# Changing a nanobody's interface with an endo-beta-N-acetylglucosamidase-like protein

Target, a mannosyl-glycoprotein endo-beta-N-acetylglucosamidase-like domain-containing protein: MNQRVYNILMLLLIGGLYGLYYIDYQEGHKEPEKVDVLRLEQPEFLLSEAPDDYLMEALEYYNIKHKNIVYAQAILETGHFQSKVCKEYNNLFGLYSSYKGDYYKFDHWSESVVAYLNYIQYRYKPPDDYYQFLINIGYAEDPQYVEKLKNIVKRYG

Starting nanobody: EVQLVESGGGLVKPGGSLRLSCAASGRPVSTLDMAWFRQAPGKEREFVSAIFVLGDTKYADSVKGRFTISRDNAKNSLYLQMNSLRAEDTAVYYCAAEEVRPDHNAREDFDYWGQGTLVTVSS

Structure prediction before any mutation:
Amino acid sequence: MNQRVYNILMLLLIGGLYGLYYIDYQEGHKEPEKVDVLRLEQPEFLLSEAPDDYLMEALEYYNIKHKNIVYAQAILETGHFQSKVCKEYNNLFGLYSSYKGDYYKFDHWSESVVAYLNYIQYRYKPPDDYYQFLINIGYAEDPQYVEKLKNIVKRYG
Amino acid sequence: EVQLVESGGGLVKPGGSLRLSCAASGRPVSTLDMAWFRQAPGKEREFVSAIFVLGDTKYADSVKGRFTISRDNAKNSLYLQMNSLRAEDTAVYYCAAEEVRPDHNAREDFDYWGQGTLVTVSS
Repeated sequence: MNQRVYNILMLLLIGGLYGLYYIDYQEGHKEPEKVDVLRLEQPEFLLSEAPDDYLMEALEYYNIKHKNIVYAQAILETGHFQSKVCKEYNNLFGLYSSYKGDYYKFDHWSESVVAYLNYIQYRYKPPDDYYQFLINIGYAEDPQYVEKLKNIVKRYG
Repeated sequence: EVQLVESGGGLVKPGGSLRLSCAASGRPVSTLDMAWFRQAPGKEREFVSAIFVLGDTKYADSVKGRFTISRDNAKNSLYLQMNSLRAEDTAVYYCAAEEVRPDHNAREDFDYWGQGTLVTVSS
């Protein structure tokens, strides 16, 4: 065997062994399968990567007040779940940090529902009018925002 | 109705440490994006550090590795741990907070500001 051919074959073998080692290394460092979630039943919406058919279930589960209006907000903010922010940030409400210069990013879209509850609806006092609430906190500064929400609520509610 | 009150400023030698506190009232600190700013005499106010509602943090390049921002929800307070202090860290330090908003209401300024606490780093 020519010495050059031997050297080339040895380099290929070494590269192949490193490749196999790297693959095996990655397999050995992958996260374990599924964390043991106690015997609690998981709501089906937690298993879906898309909010489309499950958002109202999530709103009910988290006891969101004025679910139809909040659903309409998600539709409006995401262009019916088609926006980049919805798909890449899992952010149904366009929640944004001005100073960070970016949207809040969630691991699952339902976490943006929890964020809405904790950071937006936290200030709502039943039985106040919810549209007026959104105006009062500055969420609905565009005078057409509330009209758009009412139209969406009428369509889906 | 949100009020922010800073404390912990003082005189410290170069290389020393201080911990600033910002006591918040009117809102839980867990519901606000919060930040520290500073203003040296004759200079414009500048960003120091922020902690966002989801827990991620941001630091100005001049303080990375030396300053640590944190909050304690039980005490409703924001903290800035300042280590390895330098003369250029001398400034009035301000606590600031901002409401979480949708992108169509985004603003470039913070909603609430404290009165400031003076940090002097001098030999």

The site was rich in tyrosines. The binder's CDR3 paired with the backbone of target Gly94 and Tyr96 and lay against Tyr139. CDR2 met target Lys100 and Tyr104, CDR1 reached Ser97 and Tyr122, and the framework covered Tyr99. Numbering is sequential along each chain rather than by an antibody scheme.

Nothing was measured: all structures and outcomes here are computed predictions. Each trial began from the best design so far, called the parent.

## 1. F52D and R101I

Set against the parent, this CDR2 and CDR3 variant showed inferior predicted binding and was dropped. Binder Phe52 had rested on target Ser97 and Lys100, while binder Arg101 paired with the backbone of target Tyr96. The variant could not be placed reliably, so its contacts offered no explanation.

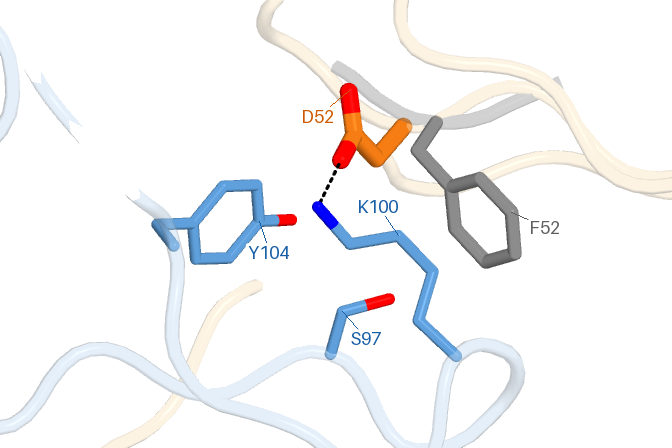
F52D beside target Ser97, Lys100 and Tyr104, with the old side chain gray, the new one orange and target residues blue. The close-ups each come from a single predicted structure, whose polar contacts are dashed; the text follows the consensus of the predictions, so the two can differ.

## 2. D103R

In the modelled complex, D103R bound more favorably and became the parent. In CDR3, Asp103 had sat near the like charge of target Glu77. Arginine removed that pairing while keeping the backbone hydrogen bond to target Gly94 and the packing against target Tyr96 and Tyr103. A longer side chain may suit those rings while holding its charge clear of Glu77.

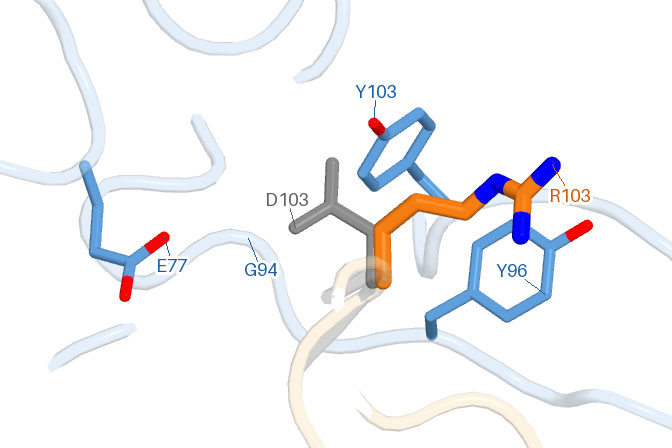
D103R with target Glu77, Gly94, Tyr96 and Tyr103.

## 3. R103P

R103P brought a large loss in predicted affinity. Proline lay against target Glu77, Gly94 and Tyr139, giving up the Tyr96 and Tyr103 contacts and the Gly94 hydrogen bond. It has no backbone NH to donate, which probably made it a poor fit for this pairing.

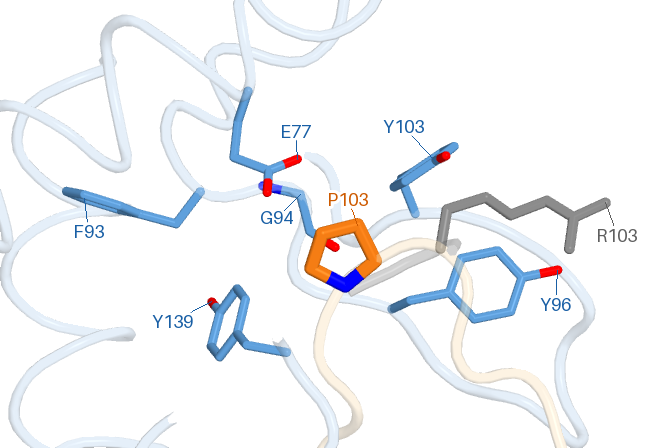
R103P among target Glu77, Gly94, Tyr96, Tyr103 and Tyr139.

## 4. R103E

With R103E, the interface was predicted to bind about the same, so arginine stayed. Glutamate kept the same contacts with target Gly94, Tyr96 and Tyr103. Since opposite charges fared alike, arginine's advantage over aspartate probably owed more to length than to positive charge.

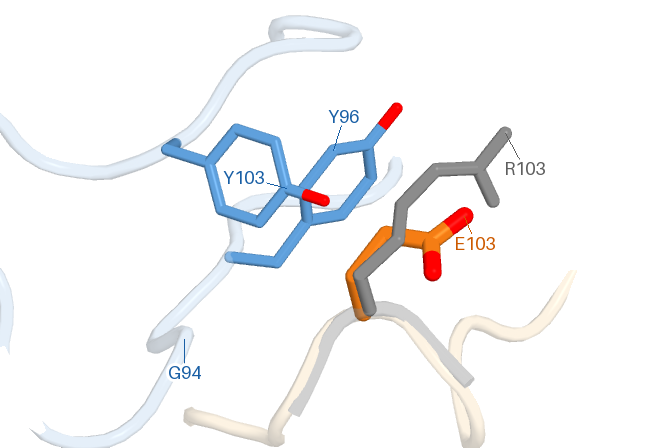
R103E with target Gly94, Tyr96 and Tyr103.

## 5. R27S

The computed verdict on R27S was neutral for binding, and it was not kept. Serine removed a like-charge pairing between CDR1 and target Arg123, but lost the packing there and only grazed target Tyr122. Binder Thr31 gained a hydrogen bond to that tyrosine, so gains and losses may have cancelled.

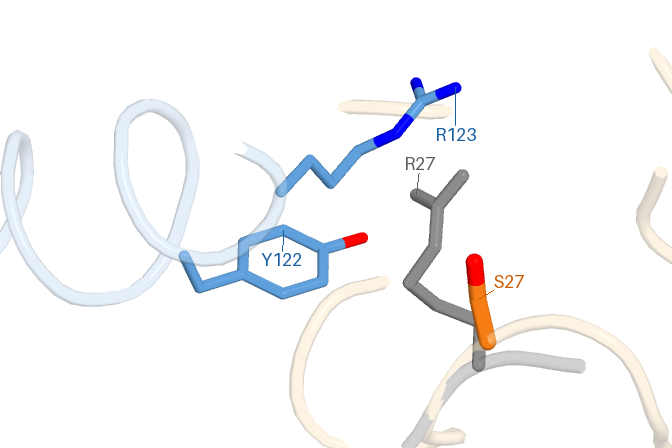
R27S near target Tyr122 and Arg123.

## 6. F52N and R103I

Compared with the parent, this pair was inferior in predicted binding. Binder Ile103 kept arginine's contacts, while Asn52 traded packing on target Lys100 for contact with Tyr104 and a hydrogen bond to Ser97. Binder Asp33 and Glu98 lost their bonds to target Ser97 and Ser98. That disruption may have mattered, but neither change was isolated.

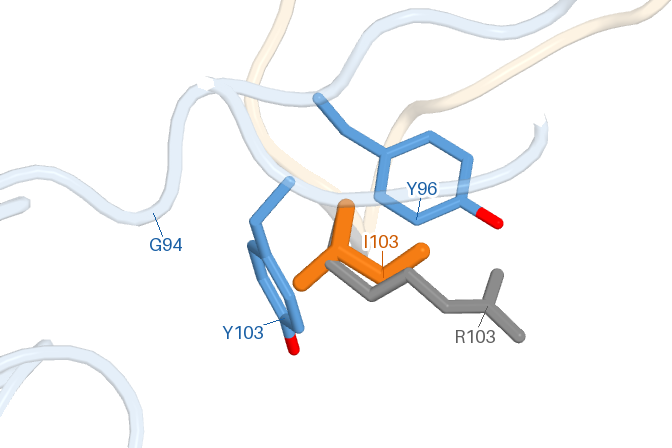
R103I with target Gly94, Tyr96 and Tyr103.

## 7. P28Q

In the model, P28Q bound about as favorably as the parent and was set aside. The CDR1 proline had touched target Tyr122, whereas glutamine found no lasting partner. Binder Arg27 and Thr31 gained hydrogen bonds to that tyrosine, perhaps compensating.

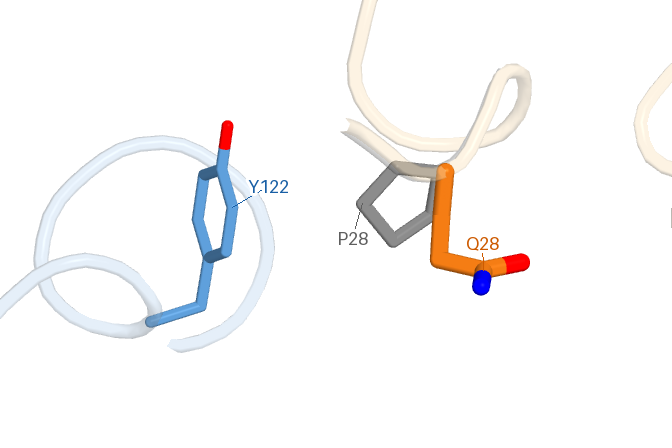
P28Q beside target Tyr122.

## 8. L32F and N105S

Together, L32F and N105S gave a gain in predicted affinity, and both were carried forward. CDR1 position 32 had no stable target contact before or after. In CDR3, Ser105 gave up asparagine's hydrogen bond to target Glu141 but bonded to the backbone of Tyr139 as well as Gly138. Binder His104 switched its hydrogen bond from target Tyr139 to Glu77. Serine may have seated the loop better, though an indirect contribution from Phe32 remained possible.

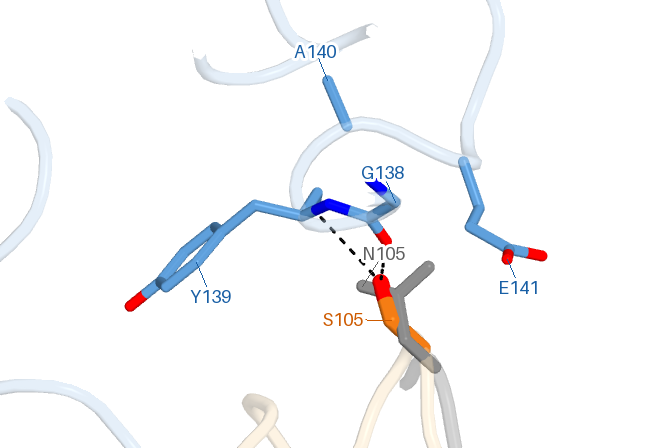
N105S with target Gly138, Tyr139, Ala140 and Glu141.

## 9. D33S and P102S

With D33S and P102S, the interface was predicted to bind worse. In CDR1, Ser33 kept aspartate's hydrogen bond to target Tyr104 but lost the one to Ser97. In CDR3, Ser102 added bonds to the backbone of target Tyr139, yet neighboring His104 let go of target Glu77 and Tyr145. The new bonds apparently did not repay those losses.

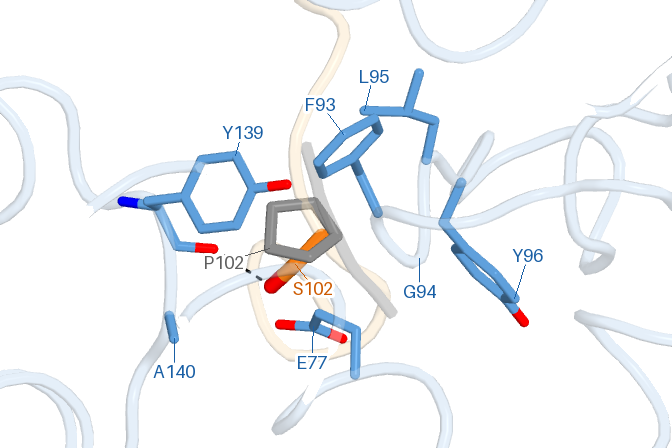
P102S near target Glu77, Gly94 and Tyr139.

## 10. D33Y and V100M

This pair was computed to be strongly destabilizing for binding. Binder Asp33 had bonded to target Ser97 and Tyr104, and Val100 in CDR3 had nestled against target Leu95 and Tyr119. Larger side chains may have crowded these spots, but no dependable model of the complex emerged to show it.

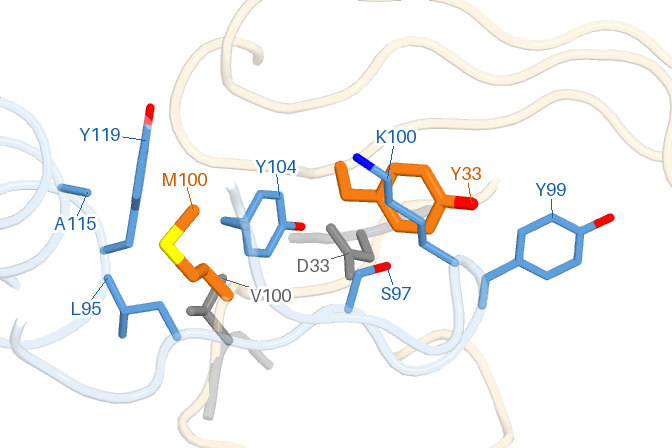
V100M and D33Y among target Leu95, Ser97, Tyr104 and Tyr119.

## 11. T31V

Set against the parent, T31V was indistinguishable in predicted binding and was not adopted. Threonine and valine have similar shapes, and both leaned on target Tyr122 from CDR1, suggesting that the hydroxyl added little.

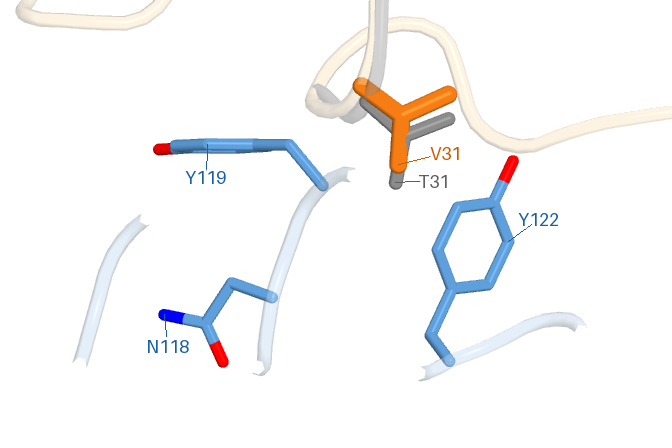
T31V with target Asn118, Tyr119 and Tyr122.

## 12. T31V and F52D

In the modelled complex, this pair bound more favorably and became the parent. Binder Val31 still touched target Tyr122. Binder Asp52 replaced phenylalanine's packing on target Ser97, Tyr99 and Lys100 with a salt bridge to Lys100 and contact with Tyr104.

Because T31V alone was neutral, F52D probably drove the gain through charge pairing. That cast suspicion on R101I in trial 1, although the parent differed there.

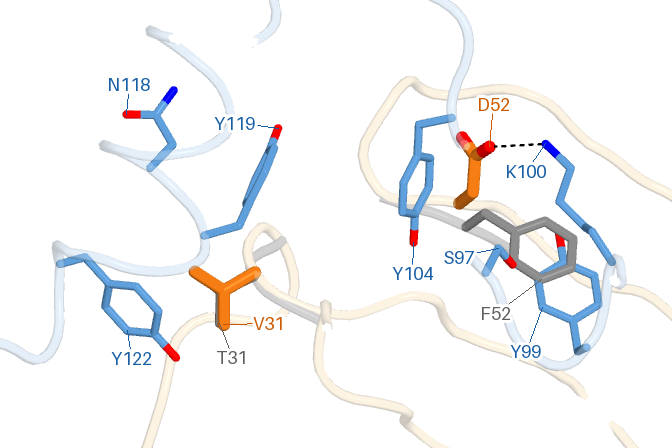
F52D and T31V with target Tyr99, Lys100, Tyr104 and Tyr122.

## 13. V31I and R103L

V31I with R103L produced a large loss in predicted affinity. Binder Ile31 still met target Tyr122, and binder Leu103 retained the contacts with target Gly94, Tyr96 and Tyr103. Binder Asp33 lost its hold on target Ser97 and Tyr99, but the contacts did not explain so large a drop.

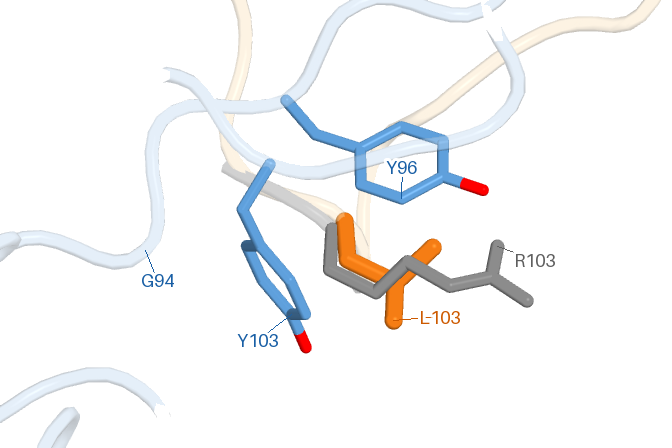
R103L with target Gly94, Tyr96 and Tyr103.

## 14. P102L

With P102L, the interface was predicted to bind far worse. Leucine kept proline's contact with target Tyr139 and also reached Glu77 and Gly94, while binder His104 lost target Glu77, Tyr139 and Tyr145. Extra bulk, or the loss of proline's rigidity, probably displaced the histidine.

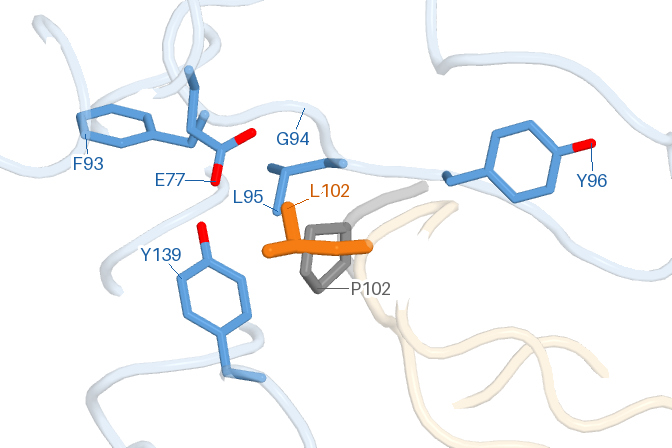
P102L among target Glu77, Gly94 and Tyr139.

## 15. K58D

The computed verdict on K58D was stabilizing for binding, and it was kept. The CDR2 lysine had simply rested against target Tyr99, and aspartate added a hydrogen bond to that contact. A negative charge may also suit the neighborhood of target Lys100, though no salt bridge formed from this position.

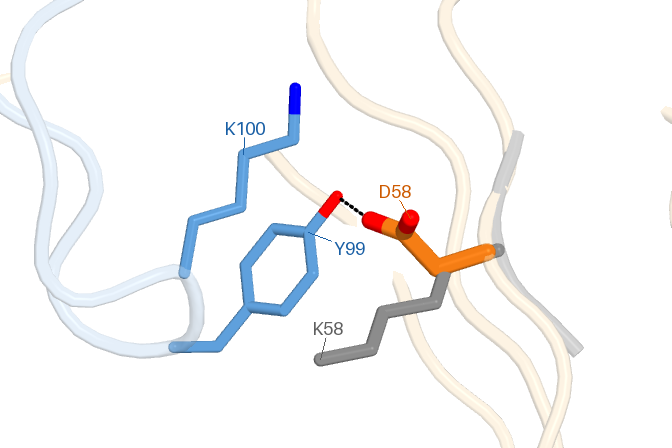
K58D beside target Tyr99 and Lys100.

## 16. P102F and R103N

Compared with the parent, this pair was far inferior in predicted binding. Binder Phe102 reached target Leu95 and Ile120 as well as Tyr139, but binder Asn103 only brushed arginine's former partners, losing the bond to target Gly94. Binder His104 again lost target Glu77 and Tyr145, suggesting an unseated loop, though the two changes could not be separated.

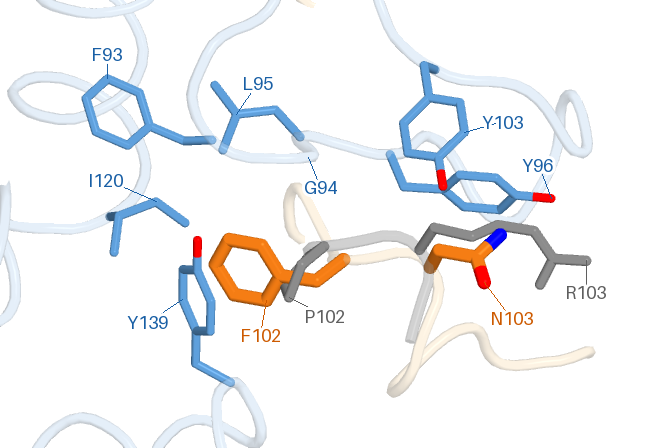
P102F and R103N among target Gly94, Leu95, Tyr96, Tyr103, Ile120 and Tyr139.

## The resulting design

The best design came from trial 15. It carried T31V, L32F, F52D, K58D, D103R and N105S, and was predicted to bind far better than the start, with a confidently modelled interface.

Final sequence: EVQLVESGGGLVKPGGSLRLSCAASGRPVSVFDMAWFRQAPGKEREFVSAIDVLGDTDYADSVKGRFTISRDNAKNSLYLQMNSLRAEDTAVYYCAAEEVRPRHSAREDFDYWGQGTLVTVSS

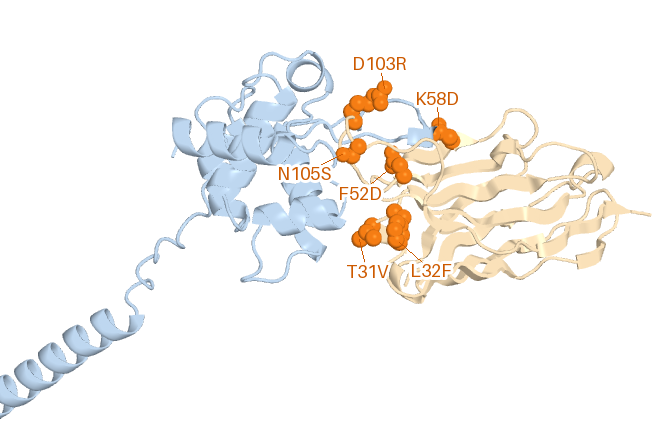
The final complex, with the target pale blue, the binder pale orange and side chains that differ from the start as orange spheres.

## What this target wants

The predictions favor a CDR3 that pairs with the backbone of target Gly94 and Tyr96 through binder positions 103 and 101. A long, polar side chain suited binder position 103, whether arginine or glutamate. Binder Pro102 appeared to hold His104 against target Glu77 and Tyr145, since every replacement lost those contacts. Small, polar Ser105, which arrived with Phe32, bonded to the target backbone at Gly138 and Tyr139.

Elsewhere they favor aspartates: binder Asp52 and Asp56 for target Lys100, Asp58 for target Tyr99, and Asp33 for target Ser97 and Tyr104. Binder positions 27, 28 and 31 tolerated the single changes tried.

The predictions argue against proline at binder position 103 and against replacing Pro102, even when the replacement touches more of the target. Isoleucine, leucine or asparagine at 103 and changes to binder Asp33, Val100 or Arg101 also looked unfavorable, but were tried only alongside another change.